The surface this antibody covers on its target, a YheU family protein from Geomonas, combines a short acidic helix, an aromatic-rich loop and a hydrophobic patch where a second helix meets the C-terminal strand. The binder is an Fv, made of heavy and light variable domains.

Target sequence: MIRQLDETDDLEMVDVPYDRLNTETLRSVISEFVTRDWDEMGFYHYTLDEKTDQVMAQLKSGKAKLVFDPLTNSCNIIPVT

Starting Fv: VH: QVQLVESGPGLVQPSQSLSITCTVSGFSLTKNGVHWVRQSPGKGLEWLGVINFLGIADYNAAFISRLSITKDNSKSQVFFKMNSLQPNDTAVYYCDRSSKGILAMDYWGQGTLVTVSA VL: DVLMTQSPLSLPVSLGDQASISCRSSQTILSSTGNTYLEWYLQKPGQSPKLLIYKVSNRFYGVPDRFSGSGSGTDFTLKISRVEAEDLGVYYCFQYNDSSPTFGGGTKLEIK

The predicted pose of the binder on its target:
């Protein structure tokens, strides 16, 4: 059975290929995510720019992926397992 | 339920590297970070570092030059490696779950004693 | 680093007494997101530390209501309204904010 994007009651995220965003937009999305999750990121050592670079590296290596959450109407970054 | 178990070498020679594996169960490393803390008679409890749910690590500044924390989500394992051990690094080493949302160390491993010979 | 100073170092009590433990920081504990990540842990003999209180005053799941945390800025207090035998051990405060996380030196709660 193939499910459509309208399955919002199941809390399914929509994969967003990071490389389909231009560099400026992608960096802005990552920076917003890092700022929103600042405390969860663990940051006594690193600046916003450094944490943004670290998340970018996780996306480029395939260890994380960019997703859209239709329930919150926002982008998140989650690990790939 | 939630469990963390540290596995380390027990005895380390001076200037050698320490490797400890934290094996977790009852939660996913894709959802919770893991902290590392050690406890010694001379220095008490010291926070060493954390690896977050995305696999990004952060470290106590005093240890950043010799400490590396990594993980394998599919094995439910976190790896702690510290170089250039000296006798004052003798301690019980713990891994701890970072509670989502609360951000506290809500579950601790039993700890593993690491002795660095004099 | 933020220095966390606990007092007293040892607190002898009788069962049923009220106990009060102080934790003072060398600087204000306030994260850039406006939170005060000040926590209390209890380590019983032969065990790992266990979380009691997070964000100054919130009891962790399963922690009895005889434990209460309070404070702000640089001064924080853990109170135990009626000490029971299971409460004996070493209490640590801990801060986690935009600077390196640090523990206090501990306060040993023991029987007189």
């Amino acid at each position: 059975m193939i499910r459509q994007l309208d399955e919002t009651d199941d809390l399914e995220m929509v994969d967003v290929p990071y490389d389909r965003l231009n560099t400026e937009t992608l960096r802005s999305v990552i920076s917003e995510f890092v700022t929103r999750d600042w405390d969860e990121m663990g940051f006594y050592h690193y600046t916003l720019d450094e944490k943004t670079d670290q998340v970018m590296a996780q996306l480029k290596s395939g260890k994380a992926k960019l997703v859209f959450d239709p329930l919150t109407n926002s982008c998140n970054i989650i690990p790939v397992t | 339920q939630v469990q963390l178990v540290e596995s380390g070498p027990g005895l380390v020679q001076p200037s050698q590297s320490l490797s400890i594996t934290c094996t977790v169960s009852g939660f996913s490393l894709t959802k919770n970070g893991v902290h590392w803390v050690r406890q010694s008679p001379g220095k008490g409890l010291e926070w060493l570092g954390v690896i977050n749910f995305l696999g990004i690590a952060d470290y106590n500044a005093a240890f950043i030059s010799r400490l590396s924390i990594t993980k394998d989500n599919s094995k439910s394992q976190v790896f702690f490696k510290m170089n250039s051990l000296q006798p004052n690094d003798t301690a019980v080493y713990y891994c701890d779950r970072s509670s989502k949302g609360i951000l506290a160390m809500d579950y601790w491993g039993q700890g593993t004693l690491v002795t660095v010979s004099a | 680093d933020v220095l966390m100073t606990q007092s007293p170092l040892s607190l002898p009590v009788s069962l049923g007494d009220q106990a009060s433990i102080s934790c003072r920081s060398s600087q204000t504990i306030l994260s850039s997101t406006g939170n005060t990540y000040l926590e209390w842990y209890l380590q019983k003999p032969g065990q790992s530390p266990k979380l009691l209180i997070y964000k100054v005053s919130n009891r962790f799941y399963g922690v009895p209501d005889r434990f209460s945390g309070s404070g702000s800025g640089t001064d924080f207090t853990l109170k135990i309204s009626r000490v029971e035998a299971e409460d004996l051990g070493v209490y640590y405060c801990f801060q986690y904010n935009d600077s390196s996380p640090t523990f206090g030196g501990g306060t040993k709660l023991e029987i007189k």

Numbering runs sequentially along each chain rather than following an antibody scheme. H: and L: mark heavy and light chain residues, and target residues have no prefix. All structures, and every verdict on whether a mutation helps, harms or leaves binding alone, come from computation rather than experiment.

Initially, CDR-H2 lies against the hydrophobic patch, CDR-H3 and CDR-L1 meet the acidic helix around Asp39, and both chains surround Tyr44 in the loop. Each mutant is built on the baseline, the best design so far, and compared with it.

The first mutant combines H:p.Gly55Thr and H:p.Ile56Thr, and is predicted to bind far more weakly. In the baseline, H:Gly55 only grazes Gln58, while H:Ile56 rests against Gln54, Val55 and Gln58. The mutant yields no reliable pose, so any explanation is tentative: threonine offers less hydrophobic surface than isoleucine, and replacing glycine may strain CDR-H2. Neither mutation is kept.

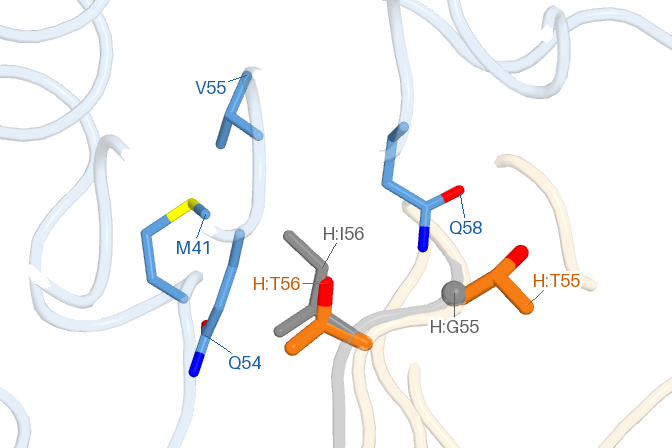
H:p.Gly55Thr and H:p.Ile56Thr near Gln54, Val55 and Gln58, with old side chains gray, new ones orange and target residues blue. The close-ups each come from a single predicted structure, whose polar contacts are dashed; a bond that most other predictions lack is treated as absent in the text.

With H:p.Leu54Asn, H:p.Asp58Tyr and L:p.Asp98Tyr, the modelled interaction gets much weaker. The antibody adopts a different pose. H:Leu54 had nestled among Met41, Ile77, Ile78 and Pro79, whereas the asparagine hydrogen-bonds to Asp37. H:Tyr58 leaves Tyr44 and Tyr46 for Asp37, Trp38, Lys51 and Val55, and L:Tyr98 finds no lasting partner. A polar residue probably cannot hold the hydrophobic patch, though all three mutations may contribute. The baseline stands.

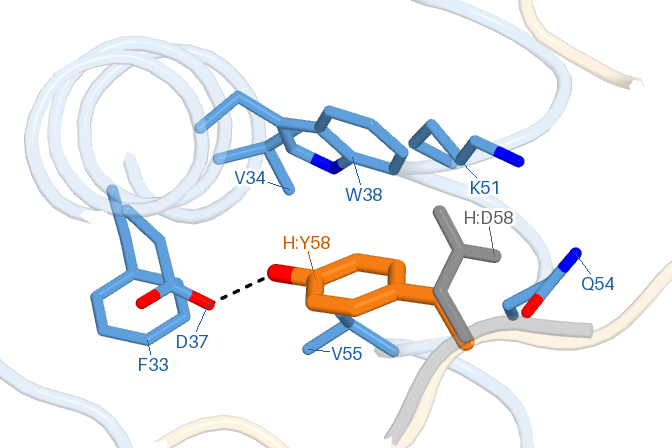
H:p.Asp58Tyr near Asp37, Trp38, Lys51 and Val55, with the old binder laid onto the new pose.

Pairing H:p.Leu103Pro with L:p.Tyr37His brings a predicted gain. H:Leu103 lay against Asp39 and Glu40, while the proline just brushes Met41. The histidine hydrogen-bonds to Glu40, where the tyrosine bonded to Asp39. The pose shifts: H:His35, H:Trp47 and H:Val50 pick up Met41, Gly42 and Phe43, as CDR-H2 loses some bonds. The benefit may come from this reseating rather than either side chain's own contacts. This mutant becomes the baseline.

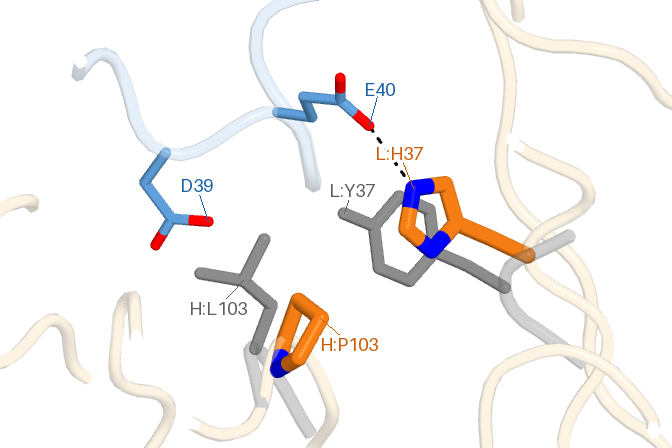
L:p.Tyr37His and H:p.Leu103Pro beside Asp39 and Glu40.

The mutant carrying L:p.Ser32Ile and L:p.Tyr96Lys is predicted to bind more tightly. L:Ser32 had no regular partner, but isoleucine lays a hydrophobic side chain on Trp38. L:96 moves from Glu40 and Met41 to Tyr44, whose ring suits the long aliphatic stem of lysine. The pose shifts again, bringing H:His35 onto Tyr44 and restoring the bond from H:Asn52 to the Met41 backbone. Both mutations are carried forward.

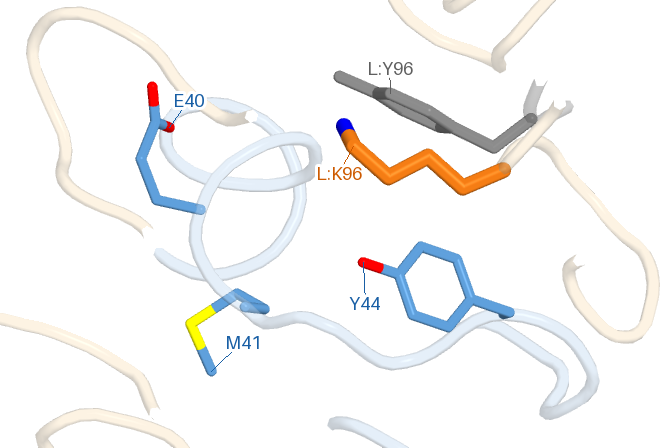
L:p.Tyr96Lys with Glu40, Met41 and Tyr44.

A large predicted loss follows H:p.Ile56Ser with L:p.Asp98Ile. Serine still touches Phe43 and hydrogen-bonds to Gln58, but gives up the isoleucine's packing on Gln54 and Val55. L:98 is peripheral in either form, although nearby L:Ser99 loses its backbone bond with Tyr44. As with threonine, a small polar residue at H:56 seems a poor substitute for hydrophobic bulk. The baseline is unchanged.

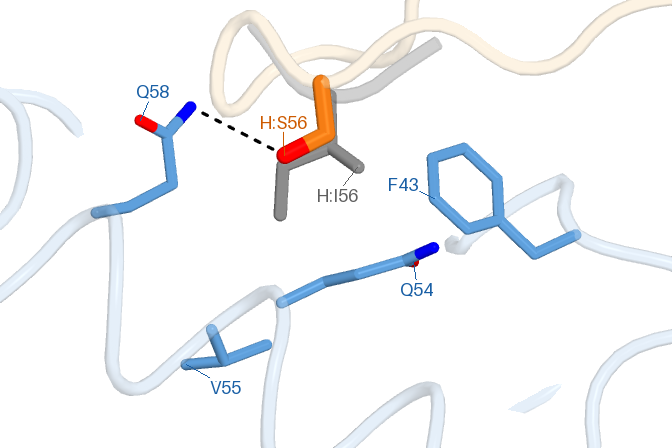
H:p.Ile56Ser near Phe43, Gln54, Val55 and Gln58.

H:p.Asp58Glu together with L:p.Thr33Leu is inferior by the score. H:Asp58 hydrogen-bonds to His45 and the Tyr44 backbone, whereas the longer glutamate merely lies against Phe43 and Tyr46. Leucine at L:33 keeps Trp38 and adds Thr35, but cannot make the threonine's bond to Asp39. Both positions trade hydrogen bonds for packing, apparently a poor exchange, and the pair is dropped.

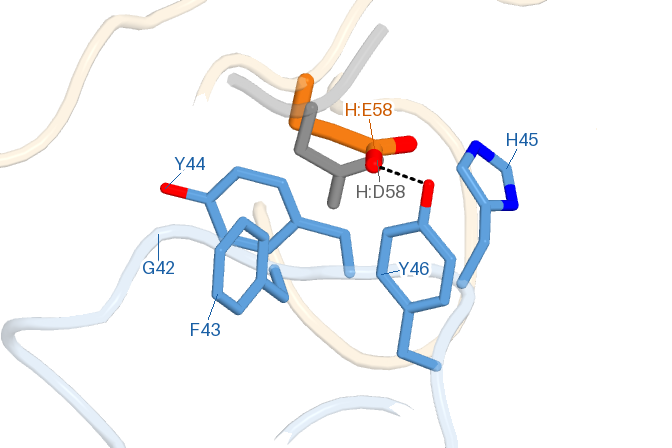
H:p.Asp58Glu beside the loop from Gly42 to Tyr46.

Combining H:p.His35Val and H:p.Asp58His makes the modelled interaction far weaker. The short valine no longer reaches Tyr44. Histidine at H:58 bonds to Tyr46 and Gln54 instead of Tyr44 and His45, and the backbone bond between L:Ser99 and Tyr44 disappears too. A looser hold on Tyr44 is the likely cost, and the baseline stays.

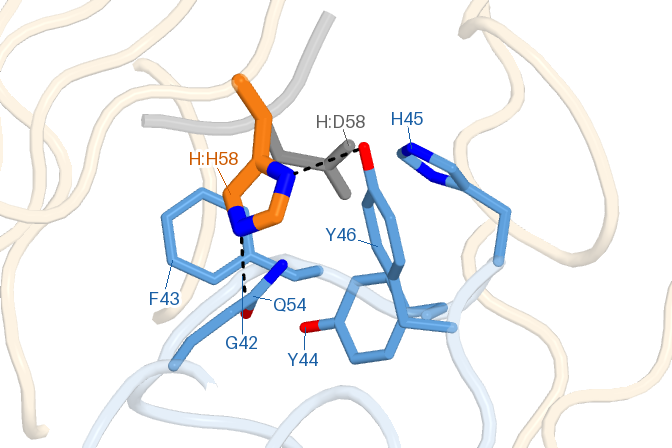
H:p.Asp58His with Phe43, Tyr44, His45, Tyr46 and Gln54.

The reversion L:p.Ile32Ser, joined by L:p.Lys96Arg, is predicted to bind more weakly. Serine still touches Trp38, and arginine keeps the Tyr44 contact while adding a hydrogen bond to it. The contacts alone do not explain the loss, although serine can cover less of an indole ring than isoleucine. The baseline retains isoleucine and lysine.

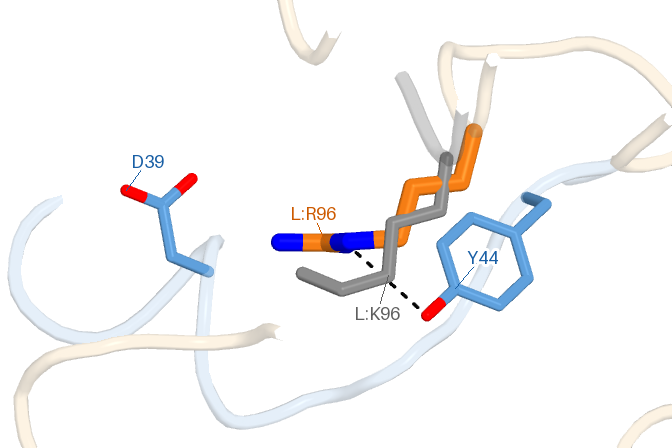
L:p.Lys96Arg near Asp39 and Tyr44.

H:p.Ser99Lys, L:p.Ser31Asp and L:p.Asn97Ser leave predicted binding about the same. The new lysine hardly reaches Glu40, and L:97 stays at the fringe of Tyr44. L:Asp31 touches Trp38 but puts a negative charge beside Asp39, which loses its bond to L:Asn35 and gains a salt bridge with L:Lys55. These effects may cancel, and nothing is carried forward.

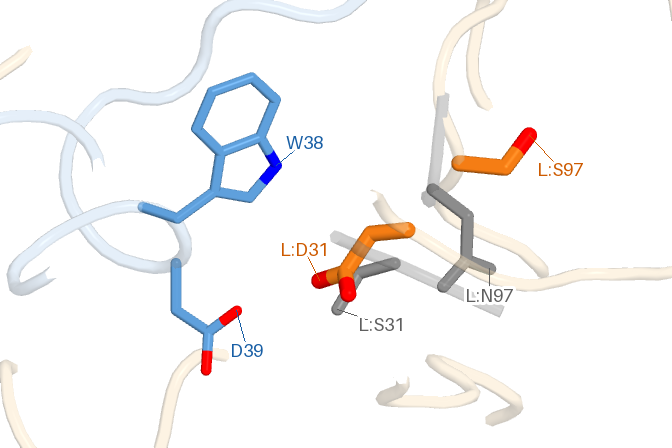
L:p.Ser31Asp and L:p.Asn97Ser, shown with Trp38 and Asp39.

With H:p.Phe53Tyr, H:p.Lys100Arg and L:p.Phe60Tyr, the modelled interaction gets stronger. H:Tyr53 keeps Met41, exchanges Phe33 for Ile2 and gains a hydrogen bond to Asp37, as its added hydroxyl allows. H:Arg100 preserves the lysine's salt bridge with Asp37 and contact with Glu40 while also reaching Ile2, and the H:Gly101 backbone bonds to Glu40. L:60 remains off the interface. The heavy chain mutations are the likelier contributors, but none is tested alone, and all three enter the baseline.

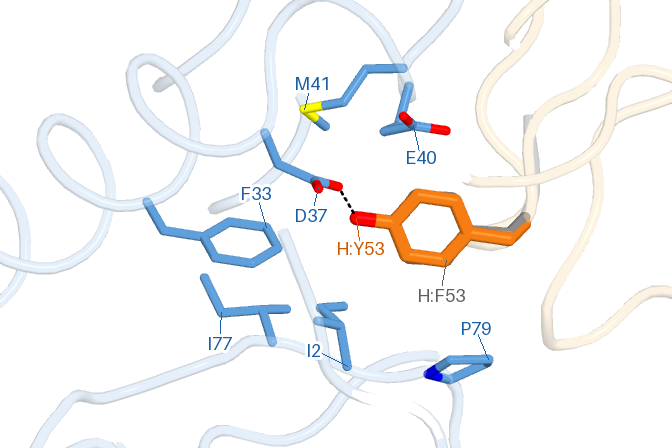
H:p.Phe53Tyr among Ile2, Phe33, Asp37 and Met41.

The mutant with H:p.Leu54Arg, L:p.Ile32Pro and L:p.Pro101Asp is far inferior by the score. No dependable pose emerges. The original residues all make nonpolar contacts: H:Leu54 with the hydrophobic patch, L:Ile32 with Trp38 and L:Pro101 with Tyr44. Charges at two such sites and a backbone restriction at the third could each be disruptive. All are discarded.

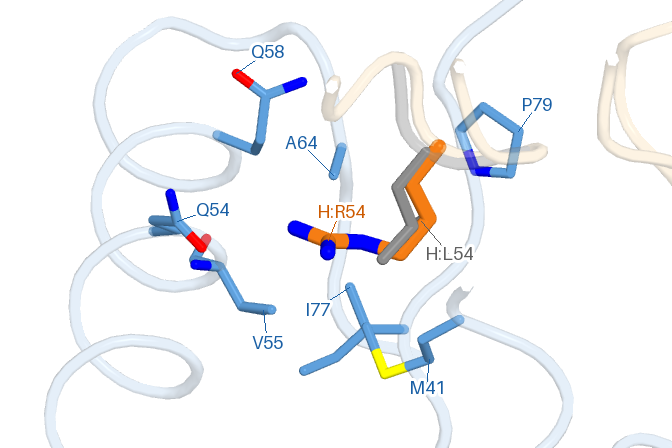
H:p.Leu54Arg near Met41, Val55, Ile77 and Pro79, with the mutant laid onto the earlier design's pose.

L:p.Ser31Asp and L:p.Asn97Ser, now without the heavy chain lysine, give no appreciable predicted change. The aspartate again sits close to Asp39, which swaps hydrogen bonds with L:Thr33 and L:Asn35 for a salt bridge with L:Lys55. L:97 remains marginal. The site appears to rearrange around the extra charge without profiting, so the baseline holds.

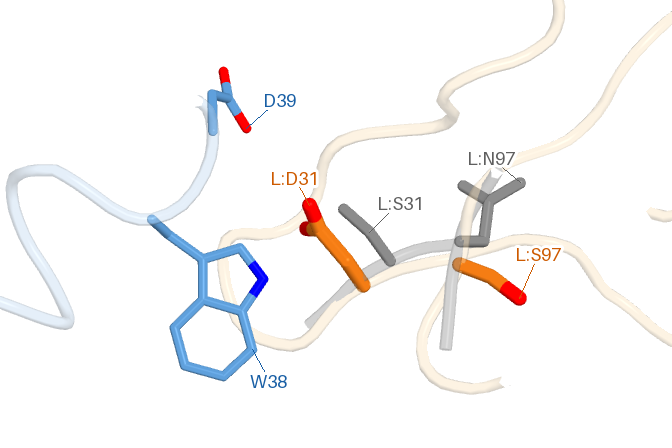
L:p.Ser31Asp and L:p.Asn97Ser with target residues Trp38 and Asp39.

Predicted binding also holds level for L:p.Ser31Asp with L:p.Thr33Asn. Asparagine leaves Trp38 and Asp39 to bond with the Thr35 backbone, while L:Asp31 takes up contact with Trp38. The L:Lys55 salt bridge reappears, perhaps offsetting both the charge repulsion and the loss of heavy chain bonds to the His45 backbone. Neither mutation is adopted.

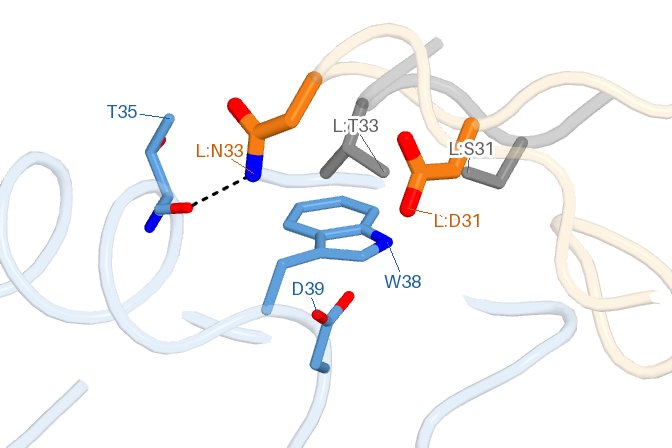
L:p.Thr33Asn and L:p.Ser31Asp near Thr35, Trp38 and Asp39.

H:p.Leu54Phe plus L:p.Ser100Leu produces a large predicted loss. Phenylalanine keeps the leucine's hydrophobic partners and adds Phe33 and Ala64, but the backbone bond to Gln58 goes, and H:Ile56 loses Val55. L:Leu100 lies on Tyr44, abandoning the serine's hydrogen bonds to His45. The larger ring may displace CDR-H2, or the lost His45 bonds may matter more; this mutant cannot separate the two. The baseline is retained.

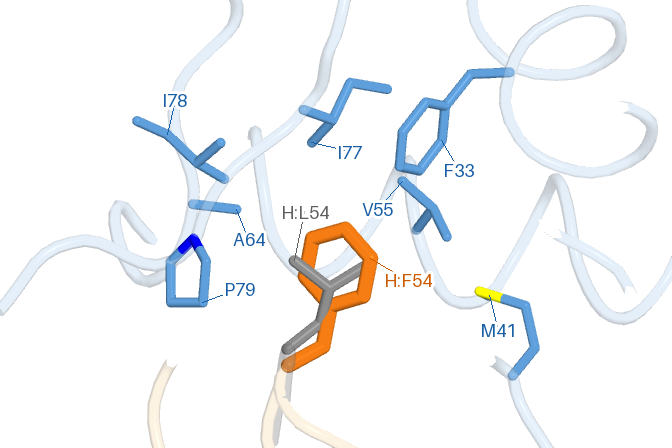
H:p.Leu54Phe among Phe33, Met41, Ala64, Ile77, Ile78 and Pro79.

With H:p.Gly101Thr, H:p.Pro103Asp and L:p.Asn97Pro, the antibody is predicted to bind more weakly. Threonine loses the glycine's backbone bond to Glu40. Aspartate touches Asp39 as the proline did, but places a negative charge near both Asp39 and Glu40, where repulsion is plausible. L:97 still makes little contact. These mutations are not kept.

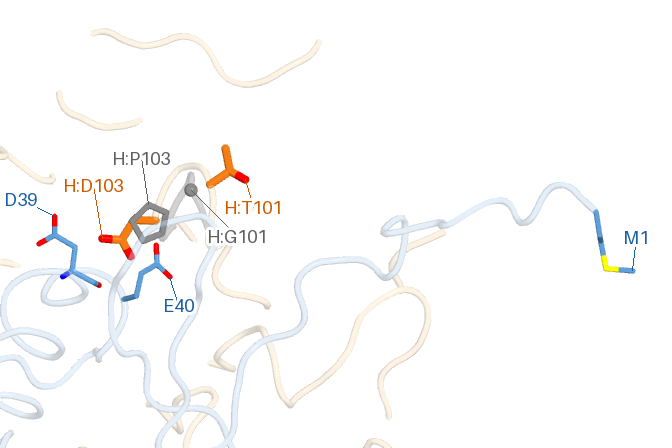
H:p.Pro103Asp and H:p.Gly101Thr near Asp39 and Glu40.

The best design overall carries H:p.Phe53Tyr, H:p.Lys100Arg, H:p.Leu103Pro, L:p.Ser32Ile, L:p.Tyr37His, L:p.Phe60Tyr and L:p.Tyr96Lys. It is predicted to bind far more tightly than the starting antibody, with a confidently modelled interface.

Final Fv: VH: QVQLVESGPGLVQPSQSLSITCTVSGFSLTKNGVHWVRQSPGKGLEWLGVINYLGIADYNAAFISRLSITKDNSKSQVFFKMNSLQPNDTAVYYCDRSSRGIPAMDYWGQGTLVTVSA VL: DVLMTQSPLSLPVSLGDQASISCRSSQTILSITGNTHLEWYLQKPGQSPKLLIYKVSNRYYGVPDRFSGSGSGTDFTLKISRVEAEDLGVYYCFQKNDSSPTFGGGTKLEIK

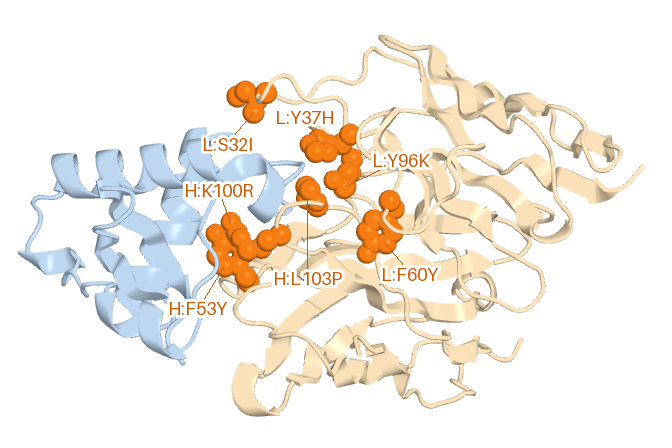
The whole final complex, with the target pale blue, the binder pale orange and side chains that differ from the start as orange spheres.

Because the mutations come in groups, the lessons for single positions are inferences. On the hydrophobic patch, the predictions favor medium-sized aliphatic side chains: H:Leu54 against Met41 and Ile77 to Pro79, and H:Ile56 against Phe43 and Val55. In the aromatic loop, they favor enclosing Tyr44 with H:His35, H:Trp47, L:Lys96 and L:Pro101, while the short polar H:Asp58 and L:Ser100 hydrogen-bond to His45.

Along the acidic helix, they favor hydrogen-bond donors and positive charge: H:Tyr53 and H:Arg100 for Asp37, the H:Gly101 backbone for Glu40, and L:Thr33, L:Asn35 and L:His37 for Asp39. In the final pose, H:Pro103 also rests on Asp39, and the hydrophobic L:Ile32 covers Trp38.

The modelled results argue against polar, charged or bulkier residues at H:54, small polar ones at H:56, longer side chains at H:58, and trading the hydrogen bonds to His45 for packing. Added negative charge near Asp39 is tolerated at L:31, but accompanies a predicted loss at H:103.